The target, a bacterial ferredoxin: MSYFQHHVFFCLNQRDKGESCCANLGAEAAFDHMKSRVKALKLNKNHEVRINRAGCLDRCELGPVMVVYPETIWYQFVDNDDIDEIIESHLVNGKPVERLMV

The starting antibody Fv: VH: QVQLQQSGPRLVRPSQTLSLTCAISGDSSSNSVENLSWIRQSPSRGLEWLGRTYSKSTRFDDYAVSVKSRITVNPDTSRNQFTLQLNSVTPEDTALYYCARPDLEIDDSLDTFDYWGQGTLVTVSS VL: QSALTQPASVSGSPGQSITISCTGTSSNNRYLNLVSWYQQHPDKAPKVLLYEENKRPSGVSSRFSGSKSGNTASLTISGLQAEDQADYHCSSLGSITEVVFGGGTKLTVL

Computed backbone of the complex, before any changes:
């Protein structure tokens, strides 16, 4: 049983210059955006949503990724529209975003 | 005390770019230009939020759907300024334009605007 | 067209209480706990009265209070005074990122 209804982990691992990793692919900006909107929506209260940084999640070859627990759903994302869709569909309405799943 | 002082042209011709500047005083922190928005007011549409920036560098800015294709907002930490550019204006863009900012020490609401500029009435006409 | 609906005008006499409504739609009523209210006198910028439905910033009179029922947020002004004659705007979210305003309500103090 998860403490949070949705617990999101962003891969923000940094590697040597020039190597592929989630931080080099814009994950930190996406993390900041999601965390700001989750807080503005008050979803970070009452154990609903938690957004955390994580080190390597062993899937950096897919580009920027996040994982949502307890559902154990992995997402790829590239822009604000992807992040906003995950927030609205999954974190607010409980409906995973199938097009972004990996 | 935080104050927002606006500047920019008051008359712009159709199809041109509307550019306005908001200067922030009373807050010299590196975050002074974060979470600022542009809001306009007209008799026909009332108050209309146009866009915001979250970061002192460009990142995931938000824009209203109605202007998203034509708008850019730009923070400038080195000059403590926040700029609006609205391209391809029409007479429907005639409005009183405000810059606005939350006060996260008074409340933690990023979408409530505690500080407002004095307003700049911009007329778009040929 | 506004995503938040306010009456165009309301009126009251000094000393009375009045209420201004702000009604959301099915798509934004989930955000009505985040409603803010602004007072705007002629030729002045809006000033925050309430945020997060019913919270008052420091310096705002306790005569201003907020509530929510169903998909309608309300601003109540008790002990109406001549200085309360102004335009009143509600705001909330129309989406997870877009701020929307109501059409505004003109309050006349008789």
């Amino acid at each position: 049983m998860s403490y949070f209804q949705h617990h999101v982990f962003f891969c923000l691992n940094q590697r040597d210059k020039g190597e592929s990793c989630c931080a080099n692919l814009g994950a930190e900006a996406a993390f900041d955006h999601m965390k700001s909107r989750v807080k503005a929506l008050k979803l970070n209260k009452n154990h609903e949503v938690r957004i955390n940084r994580a080190g390597c999640l062993d899937r950096c070859e897919l580009g920027p990724v996040m994982v949502v627990y307890p559902e154990t759903i992995w997402y790829q994302f590239v822009d604000n529209d992807d992040i906003d869709e995950i927030i609205e569909s999954h974190l607010v309405n409980g409906k995973p975003v199938e097009r972004l799943m990996v | 005390q935080v104050q927002l002082q606006q500047s920019g042209p008051r008359l712009v011709r159709p199809s041109q770019t509307l550019s306005l500047t908001c200067a922030i005083s009373g807050d010299s922190s590196s975050n002074s230009v974060e979470n600022l928005s542009w809001i306009r007011q007209s008799p026909s549409r009332g108050l209309e939020w146009l866009g915001r920036t979250y970061s002192k560098s460009t990142r995931f800015d938000d824009y209203a759907v109605s202007v998203k294709s034509r708008i850019t907002v730009n923070p400038d930490t080195s000059r403590n300024q926040f700029t609006l550019q609205l391209n391809s204006v029409t007479p429907e863009d005639t409005a009183l334009y405000y810059c606005a900012r939350p006060d996260l020490e008074i409340d933690d609401s990023l979408d409530t605007f505690d500080y407002w500029g004095q307003g700049t009435l911009v007329t778009v006409s040929s | 067209q506004s995503a938040l609906t306010q009456p165009a005008s309301v009126s009251g006499s000094p000393g009375q209480s009045i209420t201004i409504s702000c009604t959301g739609t099915s798509s934004n009523n989930r955000y009505l706990n985040l409603v803010s209210w602004y007072q705007q006198h002629p030729d002045k910028a809006p000033k925050v009265l309430l945020y997060e439905e019913n919270k008052r910033p420091s310096g705002v009179s306790s005569r201003f209070s907020g509530s929510k029922s169903g998909n309608t947020a309300s601003l109540t002004i008790s002990g109406l005074q001549a200085e309360d004659q102004a335009d009143y705007h509600c705001s909330s979210l129309g989406s997870i990122t877009e701020v929307v305003f109501g059409g505004g309500t003109k309050l006349t103090v008789l």

The site was largely helical, drawing on target residues from A29 to K42 and from N80 to N93. It combined a basic patch (R37, K39, K42), an acidic patch (D81, D84, E88) and the nonpolar side chains of A40, L41, I87 and V92. Antibody residues are marked HC (heavy chain) or LC (light chain) and numbered sequentially along each chain, and unmarked residues belong to the target.

At the start, HC Y54 and HC F60 in CDR-H2 lay against the helix bearing H33, while LC Y31, LC L34 and LC I96 gathered around L41. All complexes were modeled, and every binding outcome was predicted from them rather than measured. Each step was compared with the parent sequence, meaning the best design up to that point.

In step 1, HC R52D lowered predicted affinity. The original arginine in CDR-H2 sat near the like charge of R37, so an acid might have seemed a better partner, yet the variant could not be placed reliably on the target. The contacts did not explain the loss.

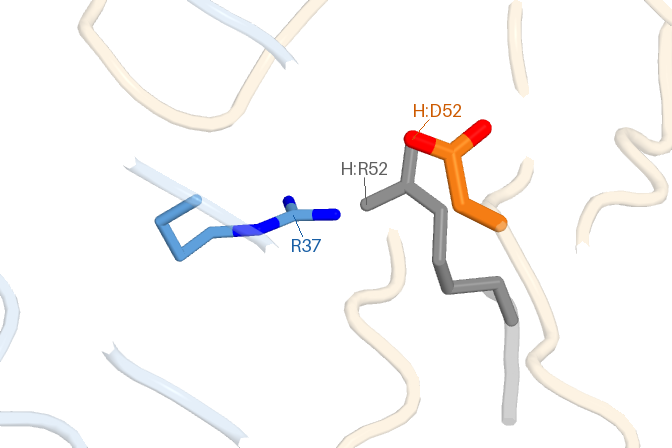
HC R52D near target R37, with the old side chain in gray, the new one in orange and the target in blue. Dashes in these pictures mark polar contacts in a single prediction; the description keeps to bonds found in a majority of the models.

Step 2, HC R52Y + HC F60I, was disfavored by the calculation. It removed the same positive charge and replaced the aromatic ring that had rested on A29, A30, H33 and N80. No dependable binding geometry emerged. Isoleucine may have covered that surface poorly, but either mutation could have been responsible.

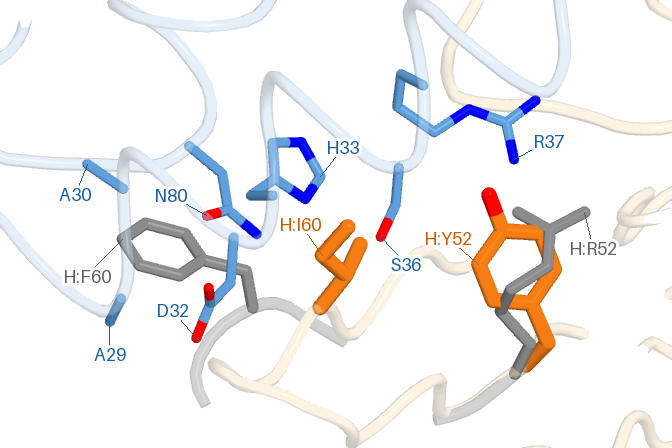
HC R52Y + HC F60I laid onto the parent pose, with target residues including H33, R37 and N80.

With LC I96V in step 3, predicted affinity rose, and the variant became the parent sequence. This CDR-L3 residue kept its backbone hydrogen bond to R37 and its packing against L41, D84, I87 and E88. Elsewhere, framework residue HC D62 gained a hydrogen bond to N80. Valine is branched and nonpolar like isoleucine but one carbon smaller, and may have fitted the same space more easily.

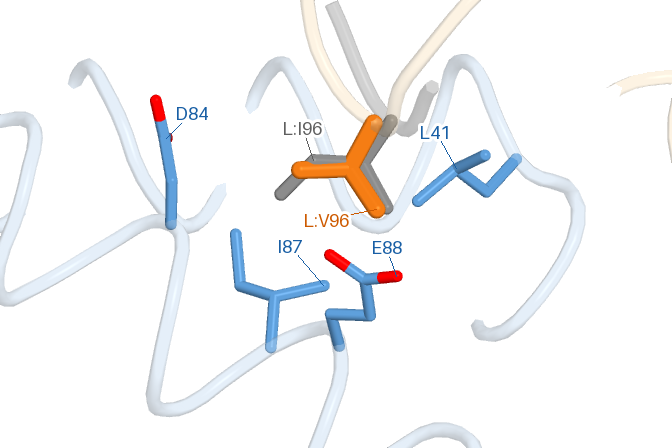
LC I96V among target L41, D84, I87 and E88.

Step 4, LC T97I, was predicted to be tolerated, without a gain. Isoleucine preserved the threonine's contact with R37 and also reached D84, but the bond from HC D62 to N80 and the contact of HC L110 with S36 disappeared. These changes may have offset each other, and the mutation was not kept.

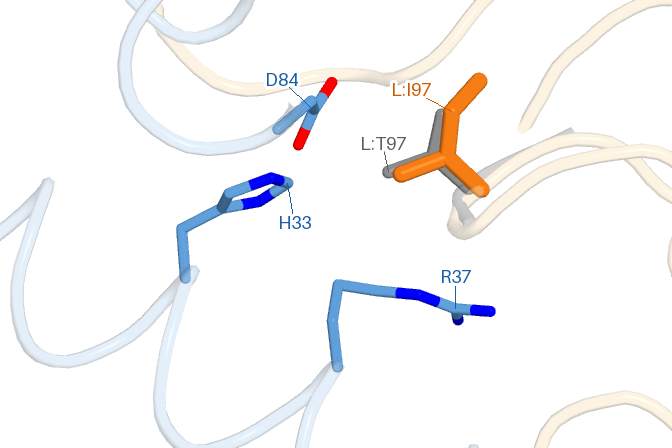
LC T97I beside target H33, R37 and D84.

In step 5, HC R52D was applied to the current parent sequence, and predicted affinity fell sharply. Again the model found no convincing complex. Despite its proximity to R37, the arginine may have supported the loop's shape or the local charge balance.

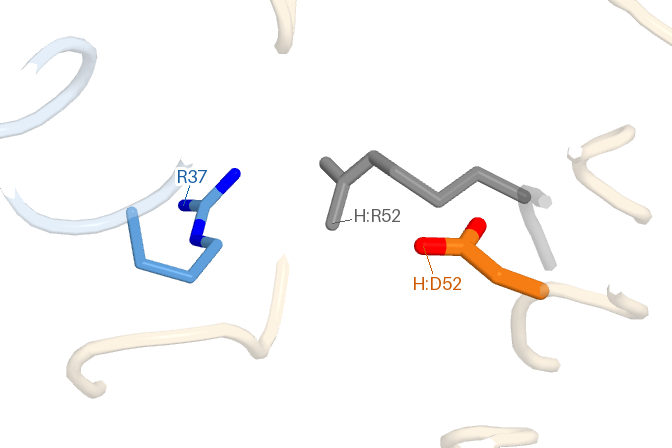
HC R52D and target R37.

Step 6, HC F60I + LC T97D, was predicted to be severely damaging. In the parent sequence, HC F60 touched A29, A30, H33, D79 and N80 and made a backbone hydrogen bond to H33, while LC T97 lay against R37. The variant had no well-defined placement, even though aspartate could in principle pair with R37. Both variants containing HC F60I had fared badly, but neither isolated it.

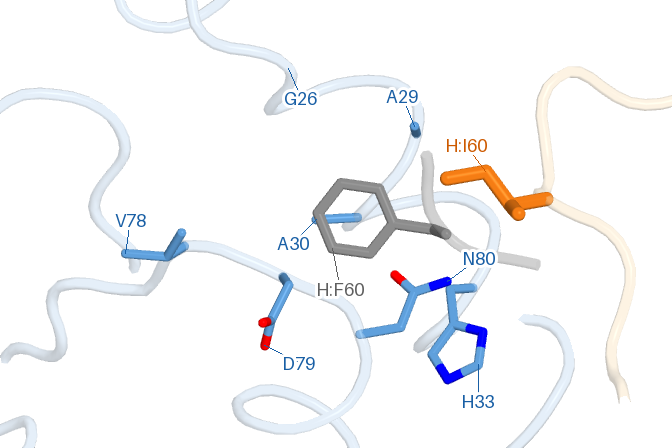
HC F60I with target residues including A29, A30, H33, D79 and N80.

In step 7, HC D111H + LC G94A increased predicted affinity, and both were carried forward. In CDR-H3, HC residue 111 exchanged a salt bridge with R37 for packing on A40, whereas LC residue 94 made no lasting target contact in either form. The antibody shifted, and HC D62 now formed a salt bridge with R37. LC Y31 gained contact with V92 and LC L34 with K42, while HC Y54 lost H33 and HC F60 lost A29 and A30. The benefit may have come from this reseating and could not be assigned to one mutation.

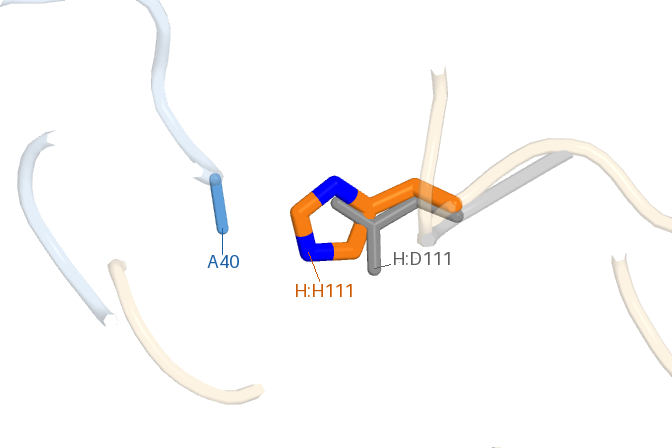
HC D111H near target A40, with the earlier antibody laid onto the new pose.

Step 8, HC T58P + HC D114H, was favored by the calculation and gave the next parent sequence. Neither position, in CDR-H2 and CDR-H3 respectively, touched the target consistently before or after. However, HC Y54 gained a hydrogen bond to S36, and HC D108 gained a salt bridge with K39 while losing a backbone hydrogen bond to K42. An indirect effect on loop shape was plausible, since proline restricts the backbone and histidine removed a negative charge.

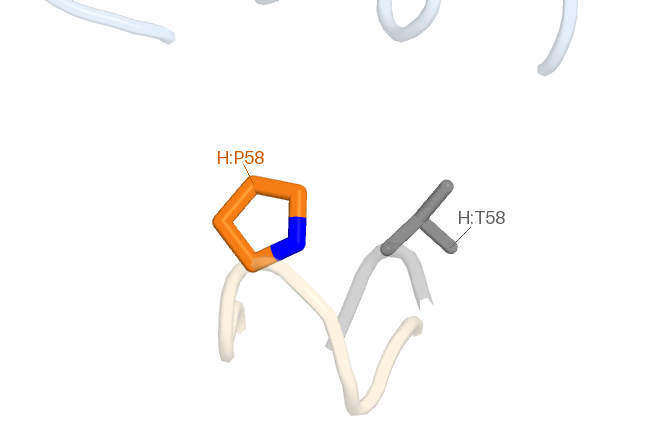
HC T58P, with no target residue close enough to be drawn.

After HC F60Y + LC N54S in step 9's place there was no such ordering; step 9 was HC Y54L + LC Y31V, which made the antibody far less likely to bind, by the model. HC Y54 had lain against H33 and R37 and hydrogen-bonded to S36 and to the backbone of S36 and R37. LC Y31, in CDR-L1, had covered L41 and V92 and bonded to E88. The smaller aliphatic side chains offered neither ring nor hydroxyl, which probably explained why no reliable complex was found.

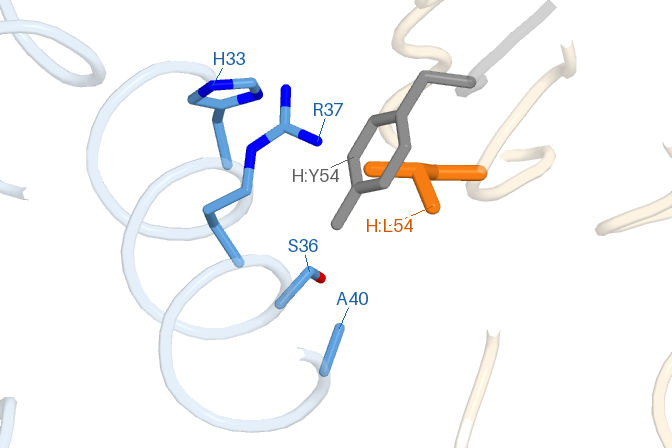
HC Y54L facing target H33, S36, R37 and A40.

Step 10, HC F60Y + LC N54S, left predicted affinity essentially unchanged and was not retained. Tyrosine kept the packing on H33 and N80 and turned the contact with D81 into a hydrogen bond. LC residue 54, in CDR-L2, had no persistent target contact either way, and LC Y31 lost its contact with L41. Either aromatic ring appeared to suit HC position 60.

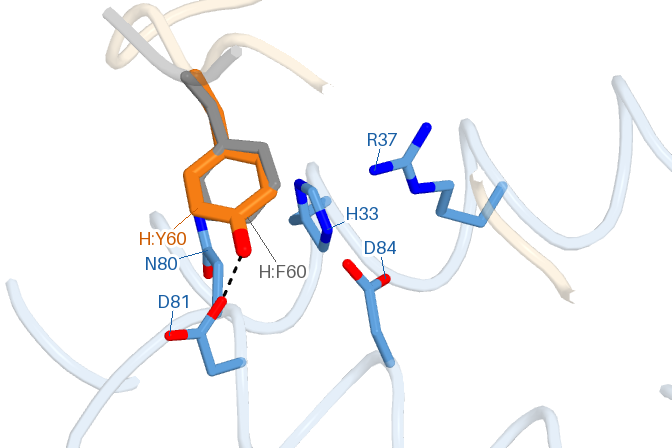
HC F60Y with target H33, R37, N80, D81 and D84.

In step 11, HC F60K + LC V96K caused a large decrease in predicted affinity. The phenylalanine had contacted H33, N80 and D81, and the valine had nestled among L41, D84, I87 and E88. Although both positions bordered acidic residues, the double lysine variant could not be positioned with confidence, suggesting that charge was no substitute for nonpolar packing.

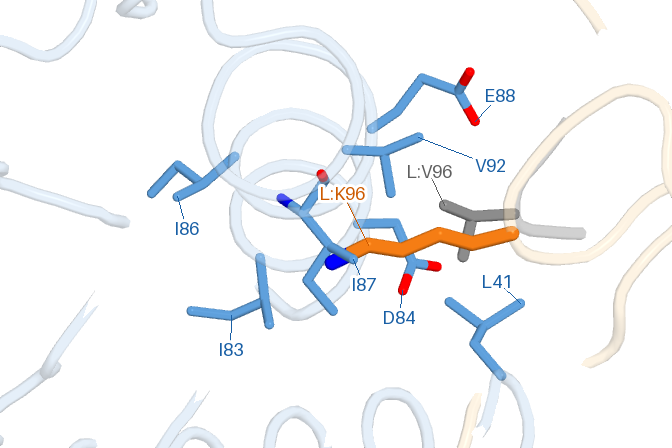
LC V96K laid onto the parent pose, with target residues including L41, D84, I87 and E88.

Step 12, LC V96K alone, was strongly disfavored by the calculation. With no credible complex again, this mutation was sufficient for a large loss, leaving the effect of HC F60K unresolved. A long, charged side chain probably fitted poorly where valine had met L41 and I87 and formed a backbone hydrogen bond to E88.

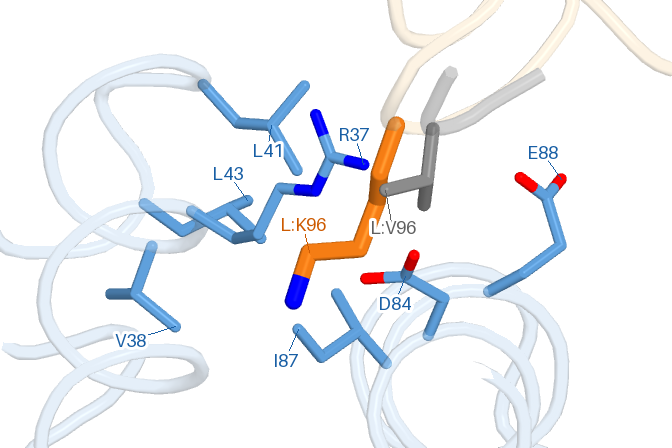
LC V96K laid onto the parent pose, with target residues including R37, L41, D84, I87 and E88.

Under HC E105D + HC H111D in step 13, predicted affinity fell. HC H111 had only grazed A40 and L41, and the restored aspartate did not recover its former salt bridge with R37. HC residue 105 made no steady contact in either form. HC P58 gained contact with D32 and HC F60 moved from N80 to R37, while HC Y54 lost its bond to S36 and LC Y31 its packing on L41. This was consistent with a preference for histidine at HC position 111, although the second mutation prevented a firm conclusion.

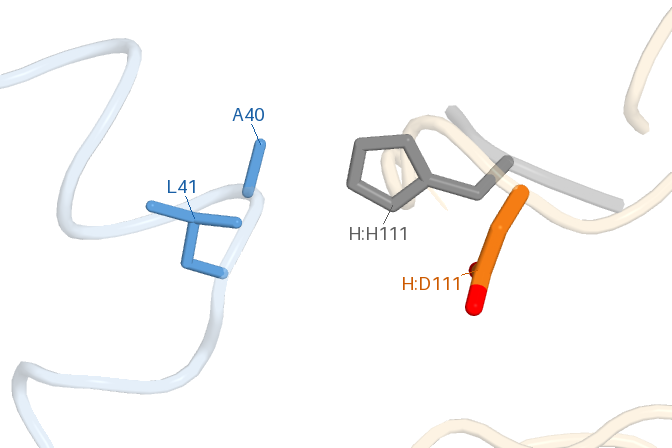
HC H111D near target A40 and L41.

Step 14, LC V96R, was predicted to be highly damaging. Valine's packing among L41, D84, I87 and E88 gave way to an uncertain placement of the whole antibody. As with lysine, the neighboring acids apparently could not compensate for bulk and charge in a space that preferred valine even to isoleucine.

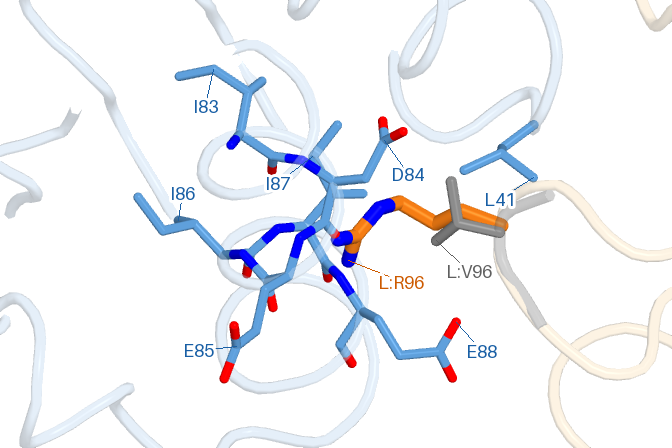
LC V96R laid onto the parent pose, with target residues including L41, D84, I87 and E88.

In step 15, HC Y54N decreased predicted affinity. Asparagine maintained none of the tyrosine's contacts with H33, S36 and R37. Although capable of hydrogen bonding, it was probably too short to reach the helix and lacked a ring to lay against it.

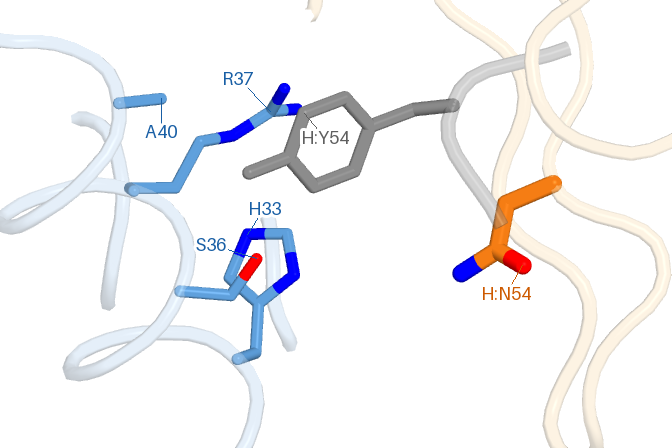
HC Y54N facing target H33, S36, R37 and A40.

Step 16, LC L34R + LC S95Y, yielded a design much less likely to bind, by the model. LC L34 had rested on L41 and K42, whereas LC S95 had only brushed E88. No trustworthy arrangement was obtained. Arginine may have been repelled by K42, or tyrosine may have crowded CDR-L3, but the two effects were not separated.

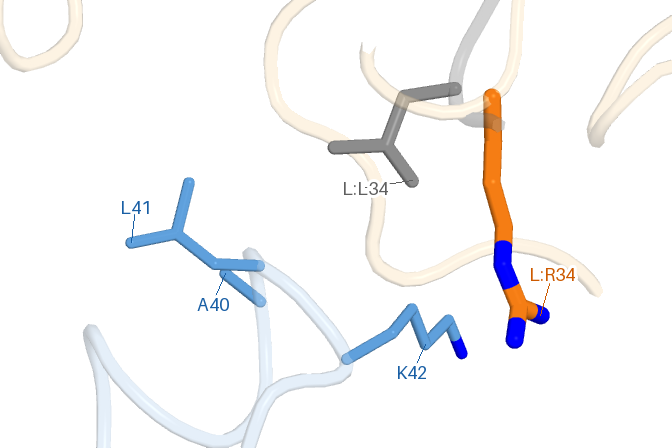
LC L34R laid onto the parent pose, with target A40, L41 and K42.

In step 17, HC D108Q + HC S109F was disfavored by the calculation. The aspartate had formed salt bridges with K39 and K42, while neutral glutamine held no stable contact. Phenylalanine packed on S36 and A40, where serine had lightly touched A40 and K42, but HC Y54 lost its bond to S36 and HC F60 its contact with N80. The added packing apparently did not repay these losses.

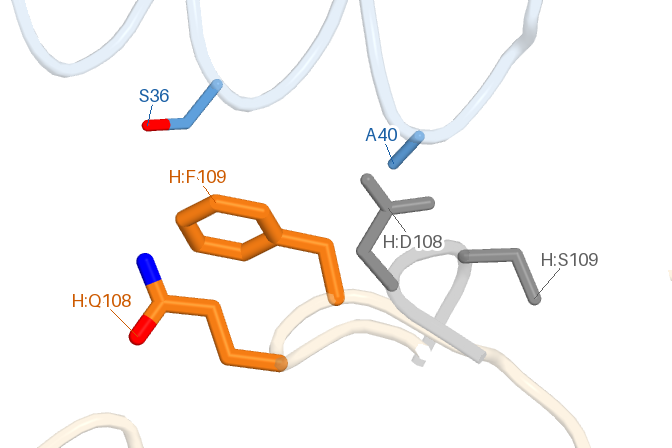
HC D108Q + HC S109F near target S36 and A40, with the earlier antibody laid onto the new pose.

The best design was that of step 8, carrying HC T58P + HC D111H + HC D114H + LC G94A + LC I96V. Its predicted affinity was far above that of the start, and its interface was modeled with moderate confidence.

The final sequence: VH: QVQLQQSGPRLVRPSQTLSLTCAISGDSSSNSVENLSWIRQSPSRGLEWLGRTYSKSPRFDDYAVSVKSRITVNPDTSRNQFTLQLNSVTPEDTALYYCARPDLEIDDSLHTFHYWGQGTLVTVSS VL: QSALTQPASVSGSPGQSITISCTGTSSNNRYLNLVSWYQQHPDKAPKVLLYEENKRPSGVSSRFSGSKSGNTASLTISGLQAEDQADYHCSSLASVTEVVFGGGTKLTVL

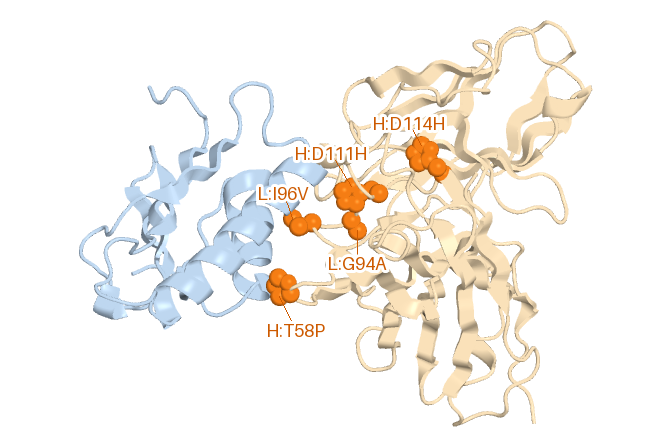
The final complex, with the target in pale blue, the antibody in pale orange and the side chains that differ from the start as orange spheres.

Overall, the predictions favored a compact, nonpolar residue at LC position 96 against L41 and I87, with valine ahead of isoleucine. They favored tyrosine at HC position 54, for combined packing and hydrogen bonding along H33, S36 and R37, and accepted either phenylalanine or tyrosine at HC position 60. LC Y31 and LC L34 around L41, and the acidic HC D108 facing K39 and K42, also appeared valuable, although each was changed only alongside another residue. The modeled interface further paired HC D62 with R37, LC E52 with K42, and LC R30 with V92 and N93, none of which was varied. Paired loop mutations with little direct contact also raised predicted affinity, possibly by adjusting how the main contacts sat.

The predictions disfavored long, basic side chains at LC position 96, smaller replacements for the interface aromatics, and aspartate at HC position 52. On this target, they favored preserving close packing and existing salt bridges over adding a charge simply because an opposite one lay nearby.